Designing a minibinder for an archaeal FeS cluster biogenesis protein

A cysteine, the second of an adjacent pair, sat in a loop at one end of the binding site, beside strands bearing aromatic and aliphatic side chains. It belonged to our target, the FeS cluster biogenesis domain-containing protein from a Thermoprotei archaeon. All the structures and binding effects described here were computed, and none was measured.

The target sequence: MKVEASREFLEELAKRNVKAVRVRLVEEVHEWTMCCAGDACVVVPKVVVEEGAGERLRFQVDGLEVYVSDEVASRAEGVIKLVVERGELRVIGVRLEAAYDVKSAYRQELPQWS

The starting design, a minibinder of 77 residues: HHHHKFSKKKYKKLKKKVKKKLKKYEEKGYEYDHNAFLLKAILKIMDDLMEYYEKHGDEVASAEMLMFLEFLFSNVQ

Structure prediction before any mutation:
Amino acid sequence: MKVEASREFLEELAKRNVKAVRVRLVEEVHEWTMCCAGDACVVVPKVVVEEGAGERLRFQVDGLEVYVSDEVASRAEGVIKLVVERGELRVIGVRLEAAYDVKSAYRQELPQWS
Amino acid sequence: HHHHKFSKKKYKKLKKKVKKKLKKYEEKGYEYDHNAFLLKAILKIMDDLMEYYEKHGDEVASAEMLMFLEFLFSNVQ
């Protein structure tokens, strides 16, 4: 597995005086309570870039230290790319599995699904 | 209080928007981005919702679930 960073990414972190980042897998939760349909909850995996060290795998990219969690590394598709999109730090090249949890009162009587 | 009836017209319109947005993510190589992942989840839930509505005819619960799906879509960049 390799780690790459775009020039824009490196420039953004240099501007912030950041010398280390960590790449982690987190869960983004979307939850709603409804009068008649009941509670619904959707959980979506997300790869995030945070300032600082702290993960087990260490890489160096043009003077930037990049720490990668085992969870992210096990899902990498050869090269992980750190980029800037619309002013946000993004991670490309990590395969996410469909993992969501949808629960509501109306689903108590639906056929099972996988 | 909102409308009490499930709208197949609104359902079809949302599904078209979700599919279109997902295709754009896939064309840019972002199919594994969390936004693309959320769009895929919306599509799967939409299929289950239509199956539920067709089986049970629950206008209010199905309309509420469609509103939830619209909310999820609004969180997509």

The binder met the target mainly through its second and third helices and the loop leading into helix 2. Each mutant was made from the best design so far and compared with it. Replacements always refer to the binder, and the target's residues are identified as such.

Mutant 1 was H34N+N75V. H34, in helix 2, lay against target K46, and N75, in helix 3, against target H30. Predicted affinity fell, and the pair was dropped. Both new side chains kept those partners, and N34 added a hydrogen bond to the backbone of target V47. Packing shifted around binder F37 and I45, which may have offset that bond, but neither replacement could be singled out.

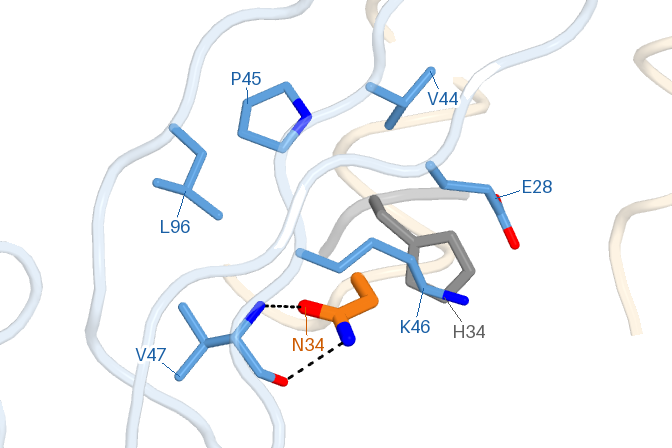
H34N near target V44, K46 and V47, with the old side chain in gray, the new one in orange and target residues in blue. In every panel, a dashed line is a polar contact in that particular model; the text follows the consensus of the predictions, so the two can differ.

Mutant 2 was E64K. This helix 3 glutamate rested on target M34, C35 and C36 and hydrogen-bonded to the backbone of target C36 and A37. The replacement was predicted to weaken binding greatly and was discarded. The complex could no longer be modelled reliably. A carboxylate can accept hydrogen bonds from backbone NH groups and lysine's ammonium group cannot, so the binder probably lost its hold on the cysteine loop.

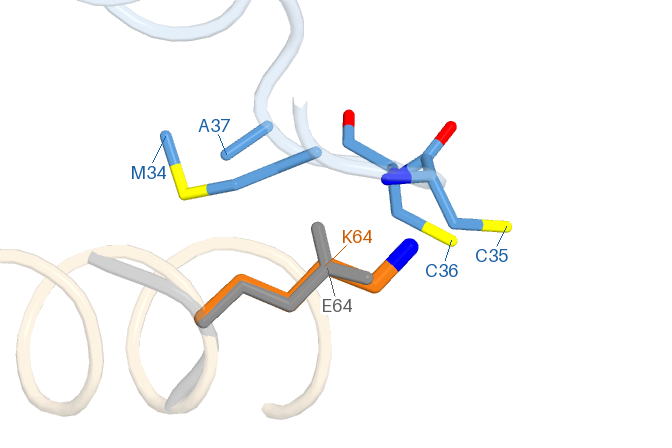
E64K laid onto the earlier design's pose, with target M34, C35, C36 and A37.

Mutant 3, V60E, changed a valine one turn earlier in helix 3 that touched target C36. Predicted affinity rose, and E60 was carried forward. The glutamate touched the same cysteine, while farther away Y32 reached target E77 and the backbone of Q77 bonded to target R86. Nothing at position 60 itself explained the gain.

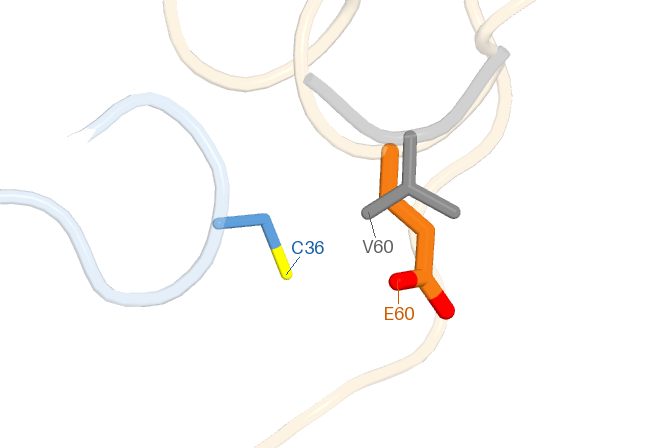
V60E beside target C36.

Mutant 4, H34M+E60D, exchanged the histidine lying on target K46 and shortened the new glutamate next to target C36. It scored far below the best design so far and was set aside. No trustworthy binding arrangement emerged, so the cost could not be traced to either the missing imidazole ring or the shorter acid.

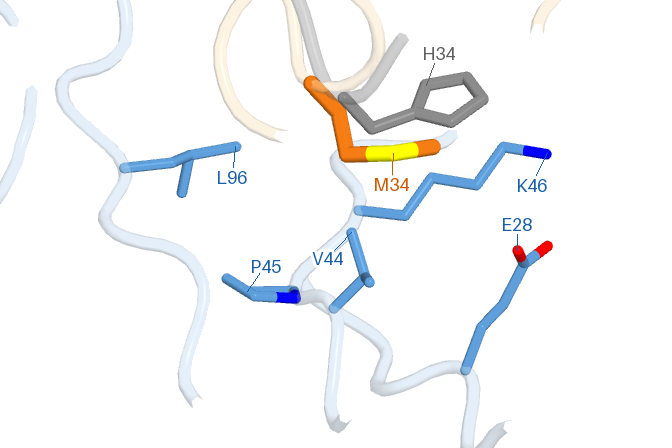
H34M among target E28, V44, P45, K46 and L96.

Mutant 5 was M67Q+Q77M. M67, in helix 3, leaned on target W32, and the terminal Q77 hydrogen-bonded to target E88 and, through its backbone, to target R86. The pair was predicted to be deleterious and was not kept. Q67 only grazed the tryptophan, and M77 retained the backbone bond but merely rested against the glutamate. Poorer cover of the ring or the lost hydrogen bond could have been responsible.

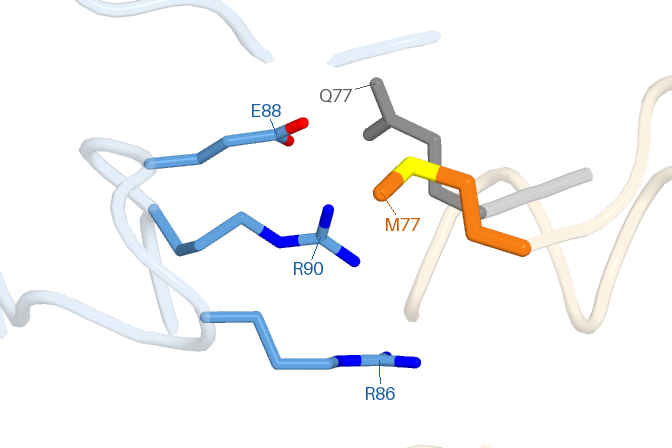
Q77M with target R86, E88 and R90.

Mutant 6, K55R, altered a helix 2 lysine that had no lasting contact with the target. It was predicted to be neutral, so lysine stayed. Arginine found no steady partner either, as seemed reasonable for an exchange of positive side chains outside the interface.

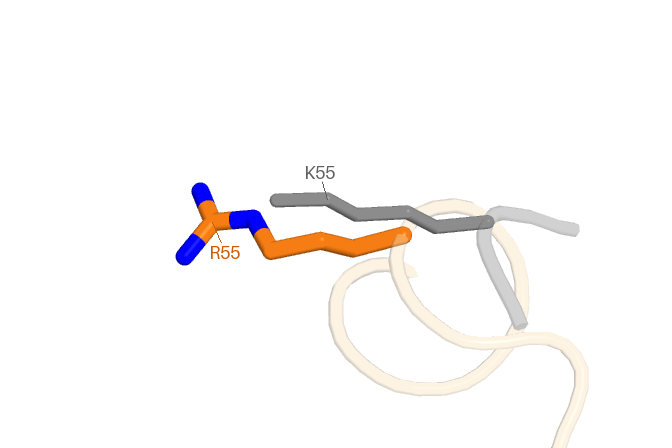
K55R, with no target residue near enough to be drawn.

Mutant 7 was F37A+N75Q. The ring of F37, in helix 2, lay across target P45, L96 and A98, and N75 met target H30. This mutant scored above the best design so far, and both replacements were adopted. Binder A37 now touched target E97, and Q75 stayed on the histidine. New hydrogen bonds joined the backbones of Y32 and target L96, D48 to target Y100, and H56 to target E109. Removing the bulky ring may have let helix 2 settle differently, although the longer glutamine could also have contributed.

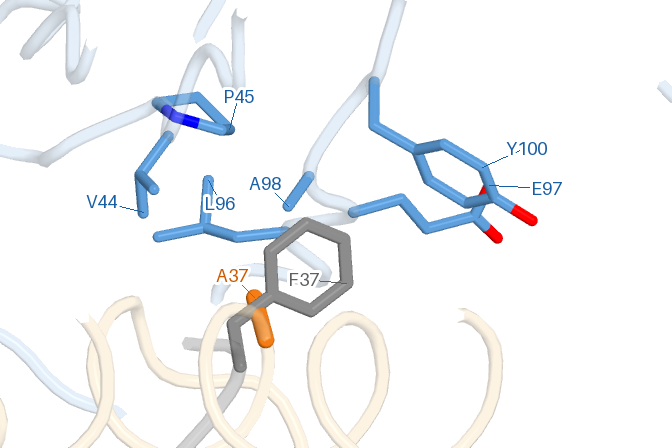
F37A facing target V44, P45, L96, E97 and A98.

Mutant 8, Y52F+M65F, changed two neighbours of target Y106: Y52 in helix 2, and M65 in helix 3, which also touched target M34 and A37. Predicted affinity fell sharply, and neither replacement survived. Both phenylalanines left the target tyrosine, F52 for target Q108 and F65 for a place among target M34, V102 and L110. A rigid ring perhaps fitted poorly where flexible methionine had been, though the lost hydroxyl at 52 was not tested separately.

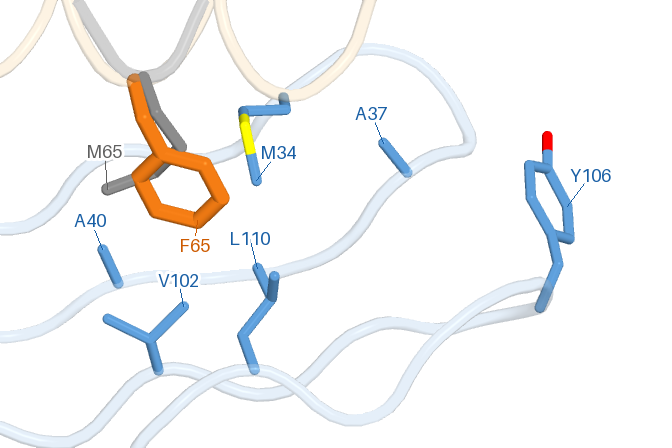
M65F among target M34, A37, V102, Y106 and L110.

Mutant 9 was L38M+A61V. L38, in helix 2, sat on target V44, and A61, in helix 3, nestled against target C36 and A37. The combination was predicted to be strongly deleterious and was rejected. The old contacts persisted, and M38 even reached target H30, so lost packing did not explain it. Branched valine may have crowded the cysteine loop, or methionine may have filled the leucine's place less well.

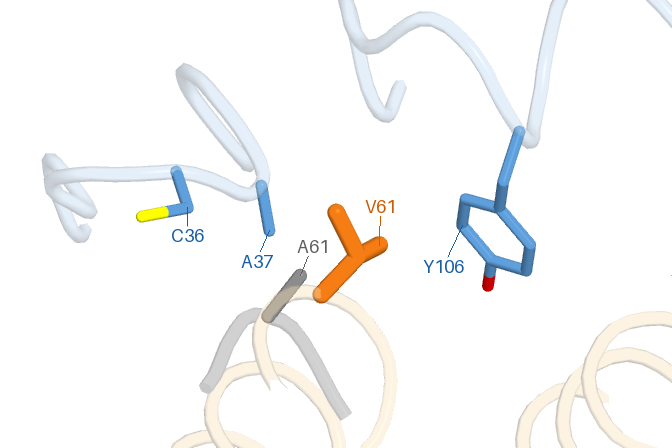
A61V with target C36, A37 and Y106.

Mutant 10, E60V, restored the original valine where glutamate had been touching target C36. Predicted affinity hardly moved, and E60 remained. Valine made the same contact. The glutamate's earlier advantage therefore seemed to depend on the rest of the design, which had since acquired F37A+N75Q.

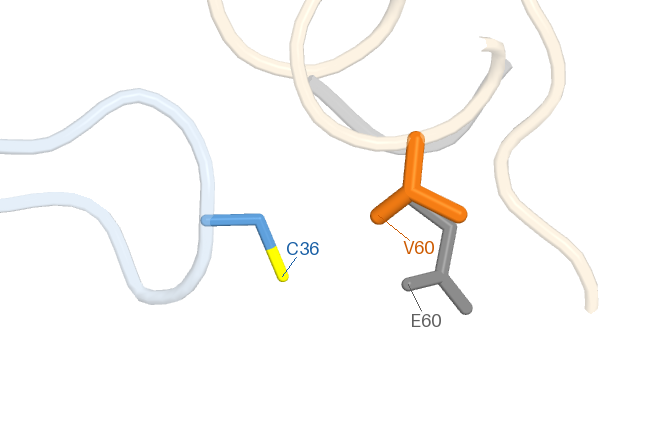
E60V beside target C36.

Mutant 11 was A37T+E51K, both in helix 2. Binder A37 touched target E97, whereas E51 had no regular partner. It scored about level with the best design so far and was not adopted. Threonine reached target V44, L96, E97 and A98, and K51 stayed clear of the target. Losses elsewhere, including the backbone bond from Y32 to target L96, may have cancelled the extra packing.

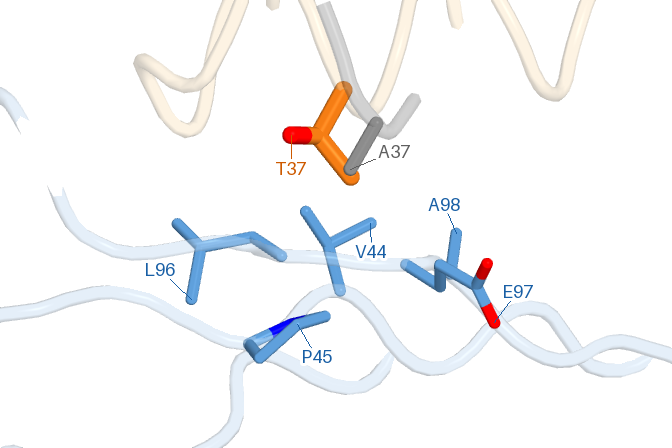
A37T facing target V44, P45, L96, E97 and A98.

Mutant 12, E64D+F71D, put aspartate at two helix 3 positions. E64 was bonded to the backbone of the target's cysteine loop, and F71 covered target H30 and W32. The pair was predicted to weaken binding severely and was dropped. D64 still bonded to the loop, now at target C35 and C36, but A61 lost target C36 and D71 scarcely reached the tryptophan. Both the shorter reach at 64 and a charge in place of aromatic packing were plausible costs.

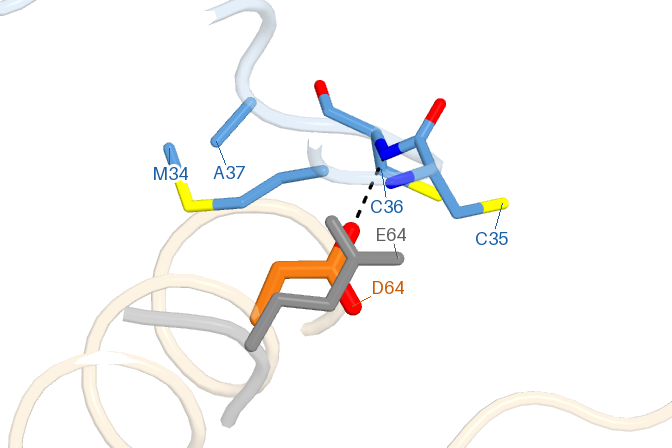
E64D against target M34, C35, C36 and A37.

Mutant 13 was K44Y+F71Y. K44, in helix 2, only brushed target Y100 and W113, while F71 lay on target H30 and W32. The prediction was neutral, leaving the best design so far in place. Y44 settled against target Y100, and Y71 kept both ring contacts while hydrogen-bonding to the histidine. Position 71 apparently tolerated another aromatic residue, and its new bond may only have replaced one to water.

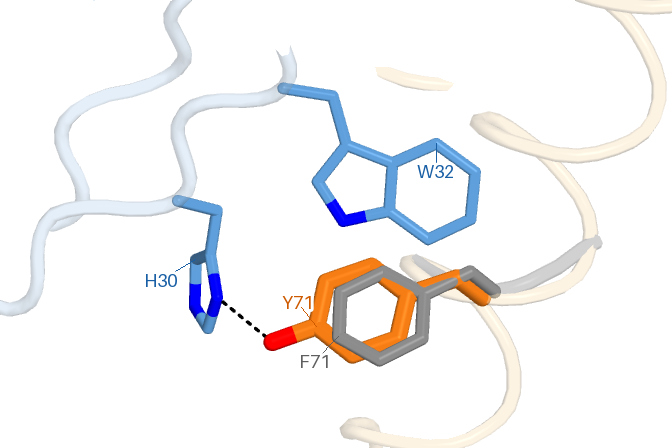
F71Y with target H30 and W32.

Mutant 14, Y32E, lay in the loop before helix 2. The tyrosine touched target E77 and R95, hydrogen-bonded to that arginine, and paired its backbone with target L96. Predicted affinity was essentially unchanged, and Y32 was retained. E32 held no persistent contact at all, which suggested that the tyrosine's interactions contributed little on balance.

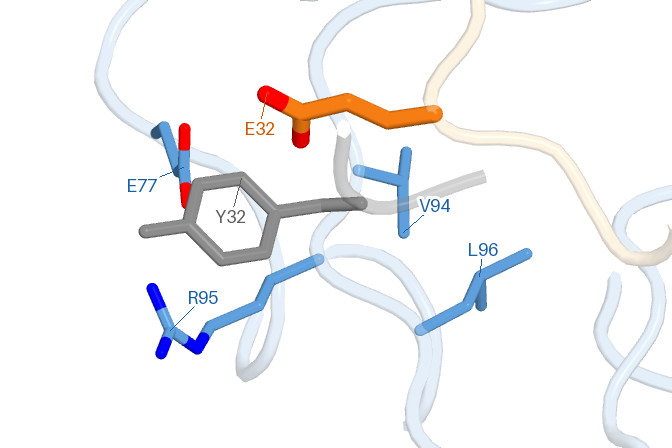
Y32E near target E77, V94, R95 and L96.

Mutant 15, K44N+E64P, replaced the lysine skimming target Y100 and W113 and the glutamate bonded to the cysteine loop. It scored below the best design so far and went no further. N44 contacted target Y100, but P64 touched only target M34, and A61 came away from the loop. Proline has no side-chain acceptor and tends to distort helices, making it the likelier cause, although D48 also lost its bond to target Y100.

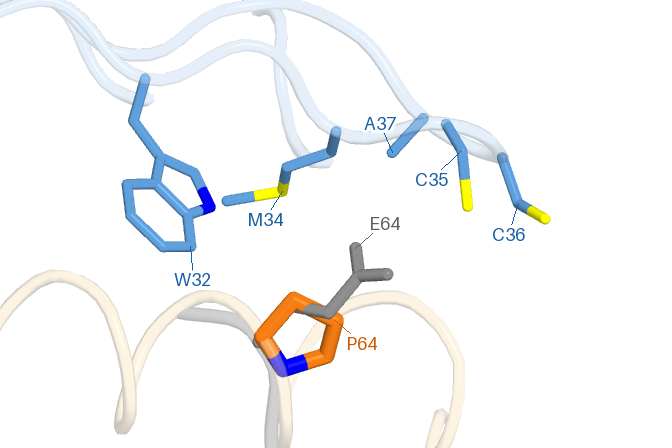
E64P with target W32, M34, C35, C36 and A37.

Mutant 16, D48R, reversed the charge of a helix 2 aspartate that hydrogen-bonded to target Y100 and touched target L110. The replacement was predicted to be neutral and was not taken up. Arginine lay against target W113 instead, while I45 and M65 both gained target V102. That packing may have made up for the missing hydrogen bond.

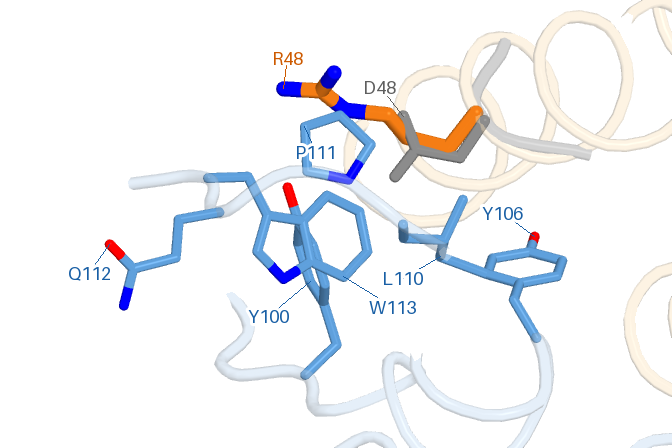
D48R near target Y100, Y106, L110 and W113.

Mutant 17 was D48E+Y52M, changing that same aspartate at target Y100 and, one turn along, the tyrosine resting on target Y106. The pair was predicted to strengthen binding and became part of the best design so far. E48 kept the hydrogen bond, M52 kept the tyrosine contact, and M65 gained target V102. A longer acid and a flexible hydrophobic side chain may have met the same partners with less strain, but their separate shares were unknown.

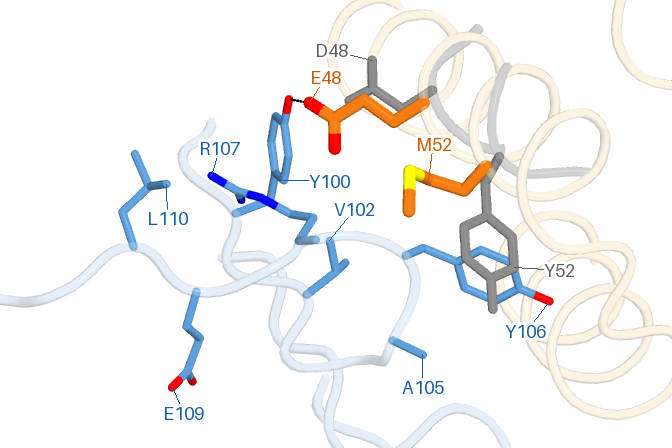
D48E+Y52M with target Y100, V102, Y106, E109 and L110.

Mutant 18 was E64D+M65F. E64 bonded to the backbone of target C35, C36 and A37, and M65 fitted among target M34, A40, V102 and Y106. Predicted affinity fell steeply, and the pair was discarded. D64 lost the loop bonds and touched only target M34, while F65 gave up target A40. Each replacement had appeared in another poorly scoring pair, which cast suspicion on both without isolating either.

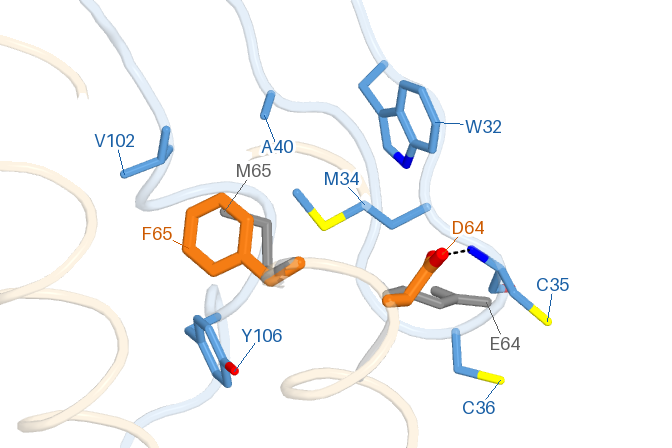
E64D+M65F among target M34, C35, C36, A40, V102 and Y106.

Mutant 19, Y32V+L38I, replaced the loop tyrosine lying along target E77, R95 and L96 and the leucine on target V44. It scored far below the best design so far and was not kept. V32 shifted to target G93 and V94, I38 stayed on target V44, and binder A37 lost target E97. Since glutamate had been tolerated at 32, losing the tyrosine was an unlikely explanation by itself. Branching close to the backbone, at either position, may have disturbed the start of helix 2.

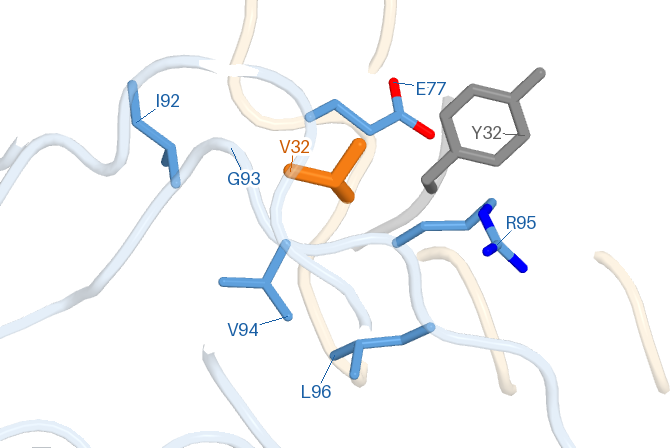
Y32V near target E77, G93, V94, R95 and L96.

The best design overall was mutant 17, which carried F37A+D48E+Y52M+V60E+N75Q. It scored far above the starting design, and its interface was predicted with confidence.

Its sequence: HHHHKFSKKKYKKLKKKVKKKLKKYEEKGYEYDHNAALLKAILKIMDELMEMYEKHGDEEASAEMLMFLEFLFSQVQ

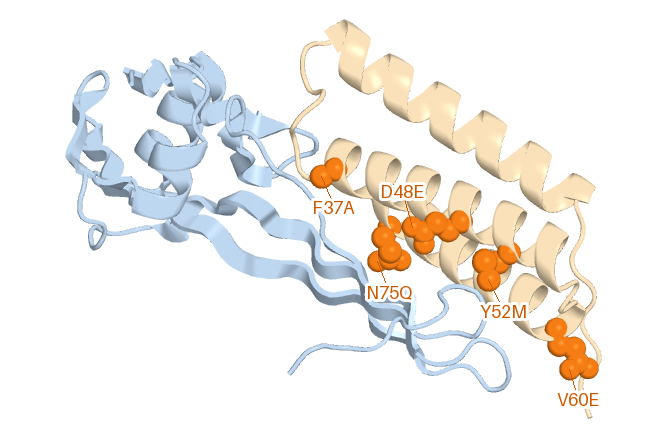
The whole final complex, with the target in pale blue, the binder in pale orange and the side chains that differ from the start as orange spheres.

So what did this target want from a binder? Most clearly, the predictions favored glutamate at binder position 64, with the reach to accept hydrogen bonds from the backbone of target C35, C36 and A37. Around it they favored small alanine at 61 and flexible methionine at 65, though that evidence came from paired replacements. Glutamate at 60 helped in one setting and made no difference in another. Farther along helix 3, F68, F71 and L72 covered the strand surface formed by target H30, W32, A40 and V42. Both phenylalanine and tyrosine appeared acceptable at 71, while 68 and 72 were never varied.

On helix 2, the predictions favored leucine at 38 against target V44, and glutamate at 48 together with methionine at 52 facing target Y100 and Y106. They also favored a small residue at 37, introduced together with glutamine at 75 in helix 3. They argued against lysine at 64 and, on the evidence of pairs, against aspartate or proline there, phenylalanine at 65, aspartate at 71, valine at 32 or 61, and the replacements tried at 34, 38, 67 and 77. Extra contacts alone were a poor guide, since several mutants gained them with no rise in predicted affinity.